User: The target is a TfoX C-terminal domain-containing protein.

Target sequence: MSQLTNLPNIGKILEKQLNTVGIKTIEDLKEIGSKEAWLKIREIDDSACYNRLCGLEGAIQNIRWFDLSDKDKKDLKDFYQFCK

Starting nanobody, numbered sequentially: QVQLVESGGGLVQPRGSLRLSCAASGFIDHRYNNSWYRQAPGKEREMVSTIFSFTHYVNYSDSVKGRFTISRDNAKNTVYLHMNSLKPEDTAVYYCNADGFGGNPWGQGTQVTVSS

In silico complex, binder last:
């Protein structure tokens, strides 16, 4: 059984939110992608922030969020600003 | 690699309508997301609309909300931006972008000009 908390950036609180919105495995998270996962979490937690979005993408890439490339951070920031 | 081609731009009068198309070609083996951007002369590129293929979420900038509609035809790998009630401030080069492929490819842009 793959637990989301084994991924970088994902703690127990975020795992619970992901599970609540139907994302239970790394495969589920990779299929939906960081942006759509973040949108689903925002539906149940309107305080979802940019750092959480970066954390989700880092988890998909299996890296710490602050190790995301500048291109990826810019892309996520643009999306966050557009949707907040 | 996936390539995008925008089309449907042109010269249109105020309050007119246009439909932009963004056709994707190449090896497409999974779902992907699309955004429309625009860039007016002397201005920064801005996001206009986004459509997500997994959740079907759509969003619009405040400046176009209620006037523009984004849609996707998965059979044709084509995304449309239907623009109604066009205004001179909508004049720009419109670009589409795909998210979910390496490099996040962009199209070459299509010019929309709204004049009286």
């Amino acid at each position: 059984m793959s637990q989301l908390t084994n991924l970088p950036n994902i703690g127990k609180i975020l795992e619970k939110q992901l599970n609540t919105v139907g994302i239970k495995t790394i495969e589920d998270l990779k299929e939906i992608g960081s942006k759509e996962a973040w949108l689903k979490i925002r539906e149940i937690d309107d305080s979802a922030c940019y750092n959480r979005l970066c954390g989700l993408e880092g988890a998909i890439q299996n890296i710490r969020w602050f190790d995301l490339s500048d291109k990826d951070k810019k892309d996520l920031k643009d999306f966050y600003q557009f949707c907040k | 690699q996936v390539q995008l081609v925008e089309s449907g731009g042109g010269l249109v009068q105020p309050r007119g309508s246009l439909r932009l198309s963004c056709a994707a070609s190449g090896f497409i083996d999974h779902r992907y997301n699309n955004s429309w951007y625009r860039q007016a002369p002397g201005k920064e590129r801005e996001m206009v609309s986004t459509i997500f293929s997994f959740t079907h979420y759509v969003n619009y900038s405040d400046s176009v909300k209620g006037r523009f509609t984004i849609s996707r035809d998965n059979a044709k790998n084509t995304v449309y931006l239907h623009m109604n009630s066009l205004k001179p401030e909508d004049t720009a080069v419109y670009y589409c972008n795909a998210d979910g492929f390496g490099g996040n490819p962009w199209g070459q842009g299509t010019q929309v000009t709204v004049s009286s």

Reply: All structures and binding changes here are computed, reflecting how a structure prediction model judges each variant's interface rather than any measurement.

User: What happens with the binder's Phe52 to His? The phenylalanine, in CDR2, packs against the target's Lys35, Glu36, Leu39 and Phe79.

Reply: This swap is computed to be unfavorable. The candidate has no reliable placement on the target, so its contacts are unknown. Histidine's smaller, more polar ring probably suits the greasy surface of Leu39 and Phe79 poorly.

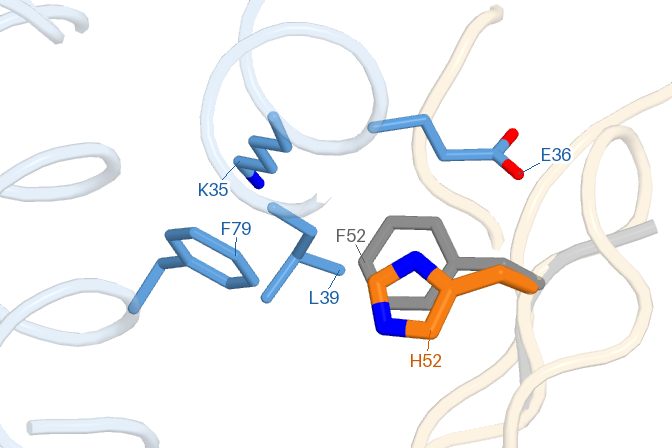
Phe52 to His, overlaid on the earlier pose near target Lys35, Glu36, Leu39 and Phe79, with the old side chain gray, the new one orange and target residues blue. Throughout, dashed lines are the polar contacts of just the one model drawn; the text goes by what most predictions agree on, which may be fewer bonds.

User: How about Tyr57 to Val, also in CDR2? The tyrosine rests on the target's Leu39.

Reply: The computed effect is unfavorable, and the binding arrangement becomes uncertain. Valine is hydrophobic but much shorter, so it may fail to cover Leu39 as the ring does.

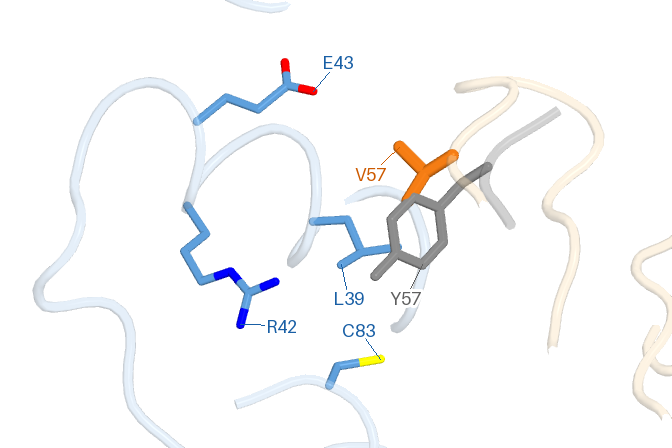
Tyr57 to Val, with target Leu39, Arg42, Glu43 and Cys83.

User: In CDR3, Asp99 packs against the target's Lys35 and forms a salt bridge with it. What does Asp99 to Glu do?

Reply: It is computed to be unfavorable, with no trustworthy pose. The charge is preserved, which suggests that length matters: an extra methylene could push the carboxylate out of position.

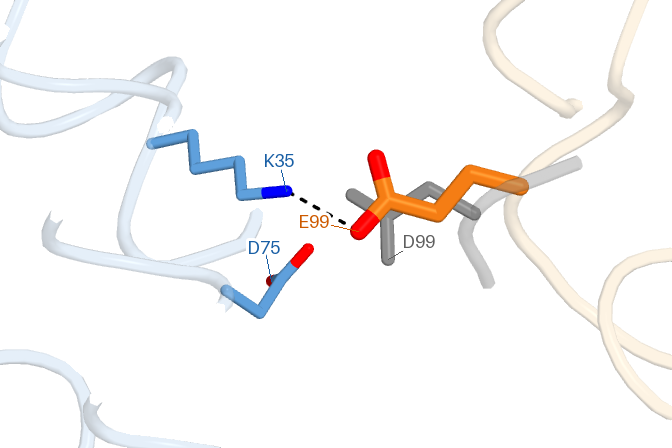
Asp99 to Glu, with target Lys35 and Asp75.

User: And Thr50 to Val? This CDR2 threonine only grazes the target's Phe82.

Reply: That swap is computed to be favorable, making this candidate the best design so far. Val50 now packs against Phe82. Exchanging a hydroxyl for a methyl keeps the branched shape and likely gives the aromatic ring a better nonpolar partner.

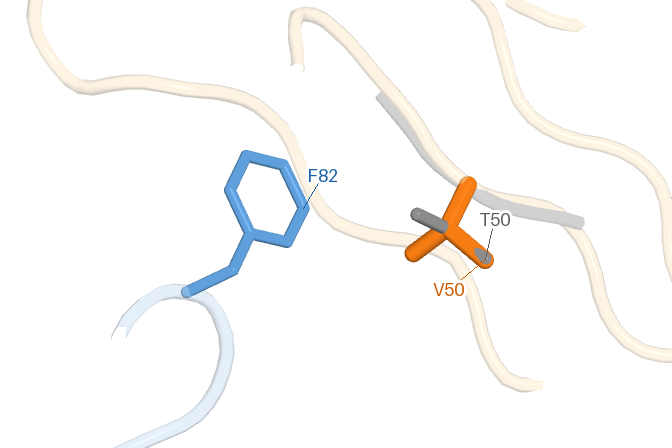
Thr50 to Val, beside target Phe82.

User: With Val50 in place, what about Phe101 to Tyr? This CDR3 residue has no consistent contact with the target.

Reply: The change is computed to be neutral and is not kept. Tyrosine makes no lasting contact either, so its hydroxyl apparently finds nothing to engage.

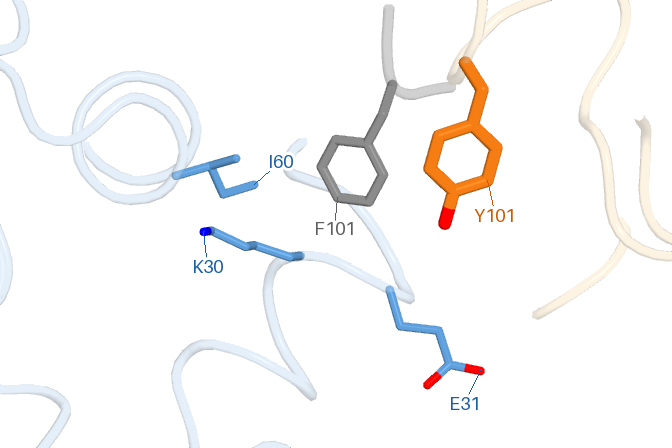
Phe101 to Tyr, with target Lys30, Glu31 and Ile60.

User: How does Phe52 to Ile fare, replacing the ring that lies against the target's Lys35, Glu36, Leu39 and Phe79?

Reply: It comes out about even in the computation, so phenylalanine stays. Ile52 touches only Glu36 and Phe79. The binder's Tyr37 gains a hydrogen bond to the target's Asp78, while its Phe54 leaves Glu31 and its Thr55 loses a hydrogen bond to Glu36 and packing on Lys40. Gains and losses may cancel, and an aromatic ring seems dispensable here.

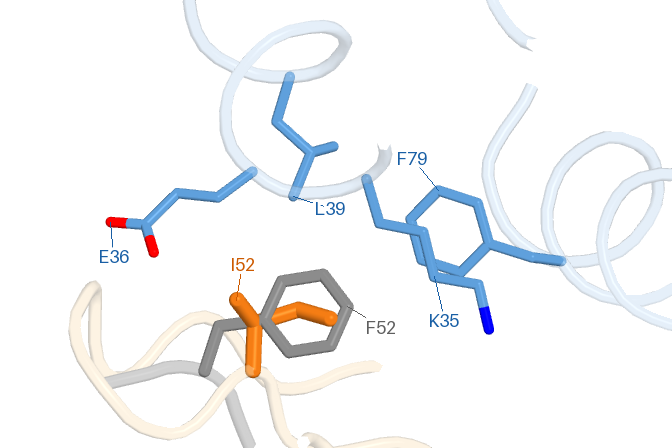
Phe52 to Ile, with target Lys35, Glu36, Leu39 and Phe79.

User: Thr55, in CDR2, hydrogen-bonds to the target's Glu36 through both backbone and side chain, and packs against Glu36 and Lys40. What about Thr55 to Asn?

Reply: This candidate is computed to be unfavorable, and the model cannot place it with confidence. Asparagine can donate hydrogen bonds, but its longer, flat amide may not reproduce the geometry of threonine's hydroxyl.

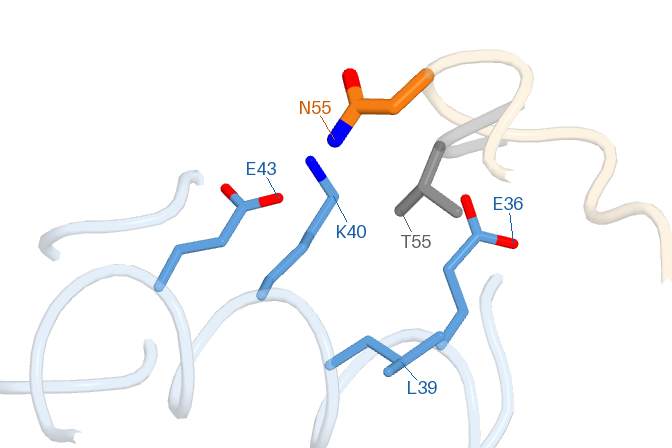
Thr55 to Asn, with target Glu36, Leu39, Lys40 and Glu43.

User: What does Phe52 to Lys do at the patch formed by the target's Lys35, Glu36, Leu39 and Phe79?

Reply: The swap is computed to be unfavorable. Lys52 packs against Glu36, Leu39 and Phe79 but not Lys35, and the binder's Thr55 picks up Leu39. No salt bridge forms with Glu36, so the likely cost is an unpaired positive charge near hydrophobic residues and the target's own lysine.

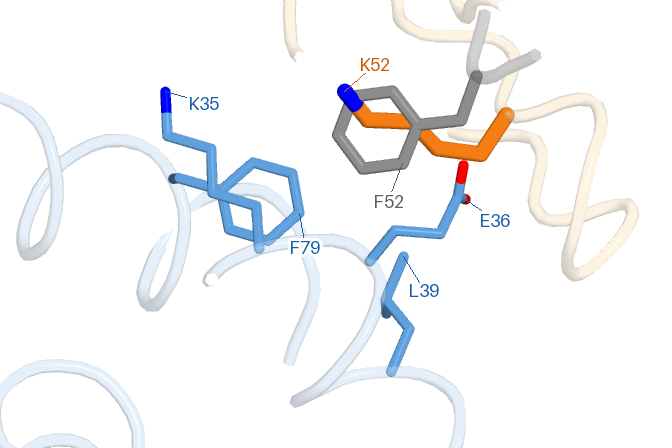
Phe52 to Lys, with target Lys35, Glu36, Leu39 and Phe79.

User: And Thr55 to Asp, where threonine bonds to the target's Glu36 and leans on Lys40?

Reply: That is computed to be strongly unfavorable, and no dependable pose emerges. Aspartate removes the hydroxyl donor and would put a negative charge beside Glu36. Repulsion could explain why it fares worse than asparagine.

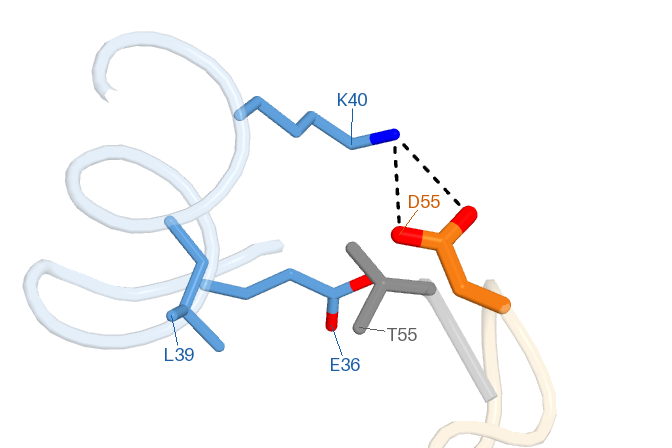
Thr55 to Asp, with target Glu36, Leu39 and Lys40.

User: What about Phe52 to Met, again replacing the ring against the target's Lys35, Glu36, Leu39 and Phe79?

Reply: Methionine is computed to be favorable and joins Val50 in the best design so far. It packs against Glu36, Leu39 and Phe79, just as lysine does, so the contacts alone do not explain the gain. Plausibly a flexible, uncharged chain fits more comfortably than a rigid ring or branched isoleucine, without the polarity of histidine or lysine.

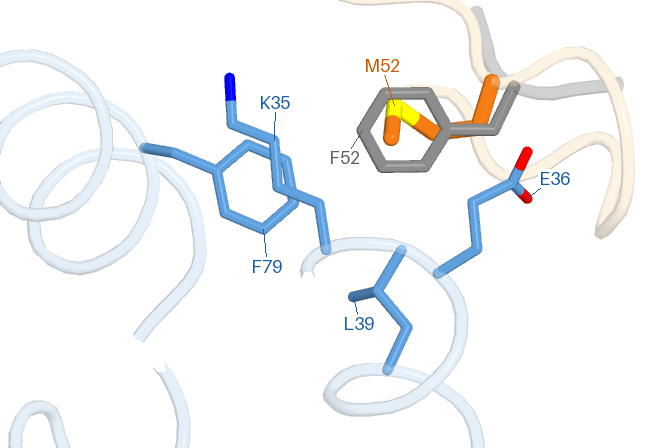
Phe52 to Met, with target Lys35, Glu36, Leu39 and Phe79.

User: In that design, CDR2's Phe54 touches the target's Ile32, Glu36 and Lys40, and its backbone hydrogen-bonds to Glu36. How does Phe54 to Ile compare?

Reply: The computed result is essentially unchanged, and Phe54 remains. Isoleucine loses Lys40 but keeps the other packing and the backbone bond, which may be all this position needs.

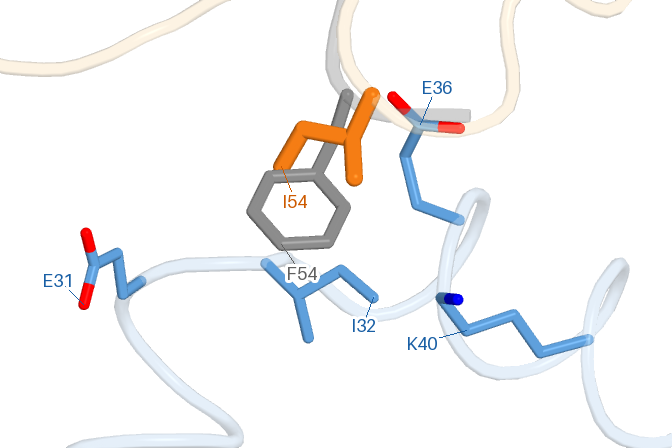
Phe54 to Ile, with target Glu31, Ile32, Glu36 and Lys40.

User: Val50 packs against the target's Phe82. What happens with Val50 to Pro?

Reply: It is computed to be highly unfavorable. Pro50 still touches Phe82, and the binder's Ser61 gains contact with it too, but the binder's Asn59 loses its hydrogen bond to the Phe82 backbone. Proline lacks an amide hydrogen and restricts the backbone, so it may distort the strand supporting this part of the interface.

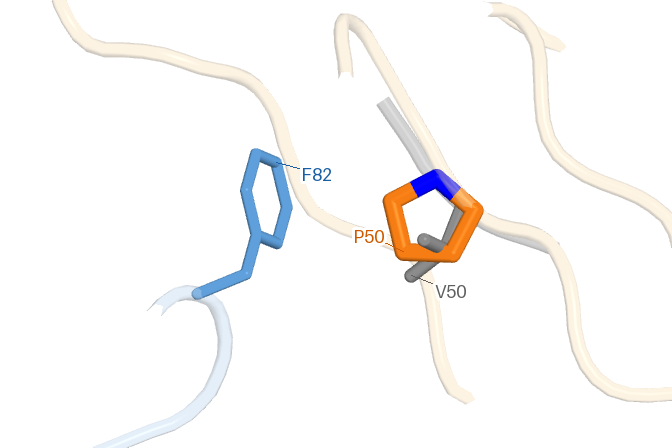
Val50 to Pro, beside target Phe82.

User: What about Gly100 to Arg in CDR3? The glycine has no stable contact with the target.

Reply: This swap is computed to be favorable, and the best design so far now carries Val50, Met52 and Arg100. The arginine hydrogen-bonds to the backbone of the target's Lys30 and Glu31. Elsewhere on the binder, Ser61 gains packing on Phe82, and Asp99 loses its packing on Lys35 but retains the salt bridge. Arginine's reach probably lets it engage carbonyls at the end of a target helix, where positive charge is welcome.

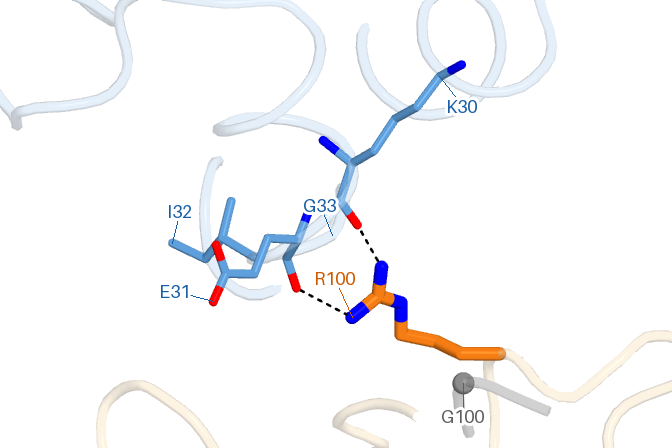
Gly100 to Arg, with target Lys30, Glu31, Ile32 and Gly33.

User: How does Phe54 to Ile behave alongside Arg100? Here the phenylalanine packs on the target's Ile32 and makes its backbone bond to Glu36.

Reply: Once more it is computed to be neutral and is not carried forward. Ile54 keeps both interactions and adds packing on Glu36. The binder's Arg100 gains a hydrogen bond to the Ile32 backbone, while its Asn104 loses one to the target's Asp75. Either hydrophobic side chain seems adequate.

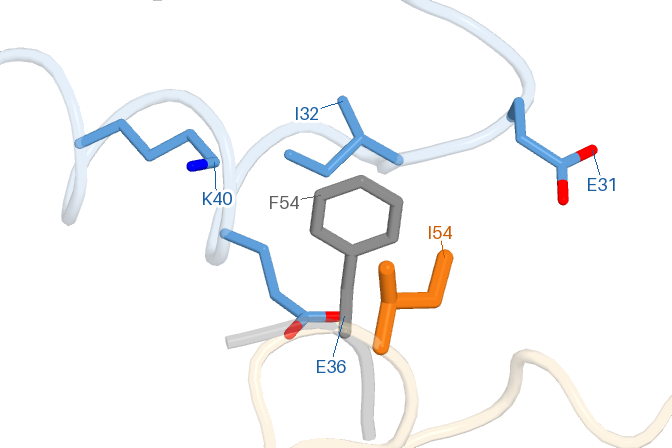
Phe54 to Ile in the Arg100 design, with target Glu31, Ile32, Glu36 and Lys40.

User: The binder's Arg31, in CDR1, forms a salt bridge with the target's Glu31. What does Arg31 to Met do?

Reply: The candidate is computed to be unfavorable. Met31 makes no persistent contact, and the binder's Tyr37 and Asn104 lose their hydrogen bonds to the target's Asp78 and Asp75. The binder's Asn33 and Phe54 gain packing on Glu36, and Asp99 on Lys35, but that apparently cannot make up for the lost charge pair and hydrogen bonds.

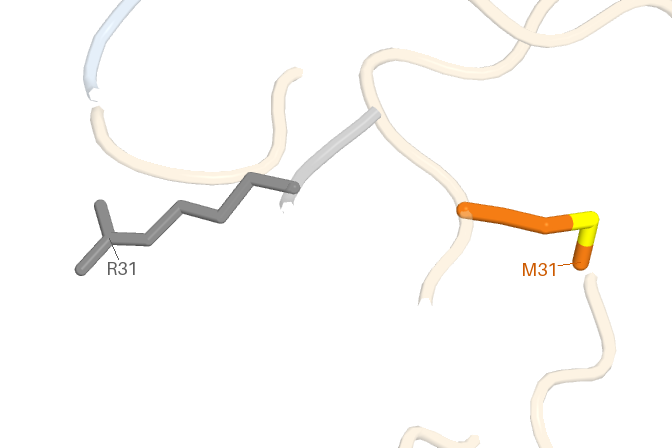
Arg31 to Met, with the old binder overlaid on the new pose and no target residue near enough to draw.

User: And Thr55 to Ala? In the best design so far, threonine packs against the target's Glu36 and makes both hydrogen bonds to it.

Reply: The computed effect is sharply unfavorable. Ala55 keeps the backbone bond and touches Leu39 and Lys40, but the side-chain bond is gone. The binder's Phe54 gains packing on Glu36, while its Tyr37 loses the bond to Asp78 and its Ser61 leaves Phe82. The missing hydroxyl is a likely cause, though alanine also removes bulk.

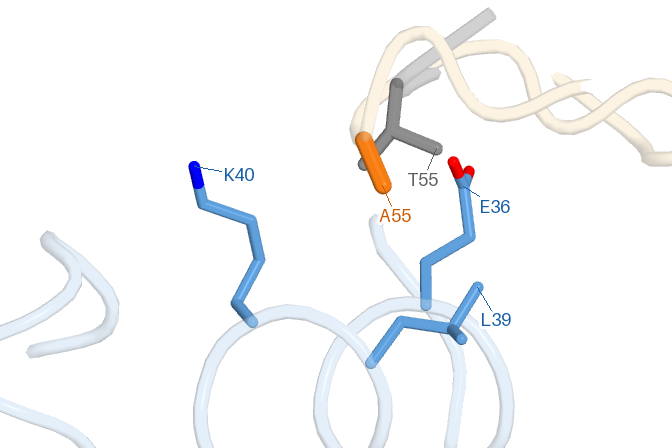
Thr55 to Ala, with target Glu36, Leu39 and Lys40.

User: What about Thr55 to Val, at that same contact with the target's Glu36?

Reply: Valine is also computed to be strongly unfavorable. It keeps the backbone bond and packs against Glu36 and Lys40, but cannot make the side-chain bond. The binder's Arg100 trades its backbone partner Lys30 for Ile32, Asp99 regains packing on Lys35, Ser61 leaves Phe82, and Asn104 loses its bond to Asp75. Since valine nearly matches threonine's shape, this points to the hydroxyl as the essential feature.

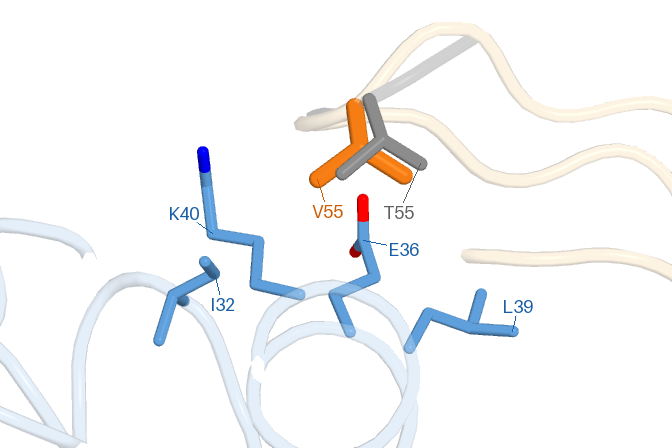
Thr55 to Val, with target Ile32, Glu36, Leu39 and Lys40.

User: Which design is best overall?

Reply: The one combining Thr50 to Val, Phe52 to Met and Gly100 to Arg. It is computed to be far more favorable than the starting nanobody, with a confidently predicted interface.

Its sequence: QVQLVESGGGLVQPRGSLRLSCAASGFIDHRYNNSWYRQAPGKEREMVSVIMSFTHYVNYSDSVKGRFTISRDNAKNTVYLHMNSLKPEDTAVYYCNADRFGGNPWGQGTQVTVSS

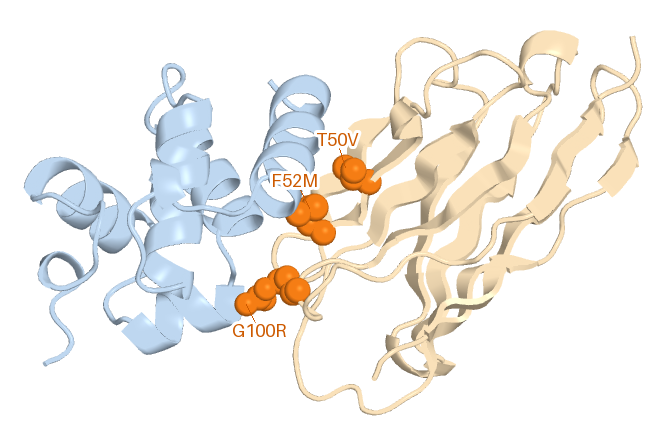
The whole final complex, with the target pale blue, the binder pale orange and the side chains that differ from the start as orange spheres.

User: What does this target want from a binder?

Reply: The predictions favor nonpolar packing on its helical face, with precisely placed polar partners. Valine at binder position 50 suits the target's Phe82, which the binder's Met47, Asn59 and Ser61 also contact. Position 52 does best with flexible, uncharged methionine, which in the final model lies against the target's Lys35, Glu36 and Phe79. Tyrosine at 57 covers the target's Leu39 and Cys83, while 54 accepts phenylalanine or isoleucine against Ile32.

Among polar contacts, the predictions favor the binder's Thr55 hydroxyl for Glu36, short acidic Asp99 for Lys35, Arg31 for Glu31, and Arg100 for the backbone of Lys30 and Glu31. The binder's Tyr37, Gly103 and Asn104 add hydrogen bonds to Asp78, Lys71 and Asp75, though no swap tests them directly.

They disfavor proline at 50, histidine or lysine at 52, shortening 57 to valine, lengthening 99 to glutamate and removing the charge at 31. Position 55 looks especially strict, as asparagine, aspartate, alanine and valine are all computed to be unfavorable there.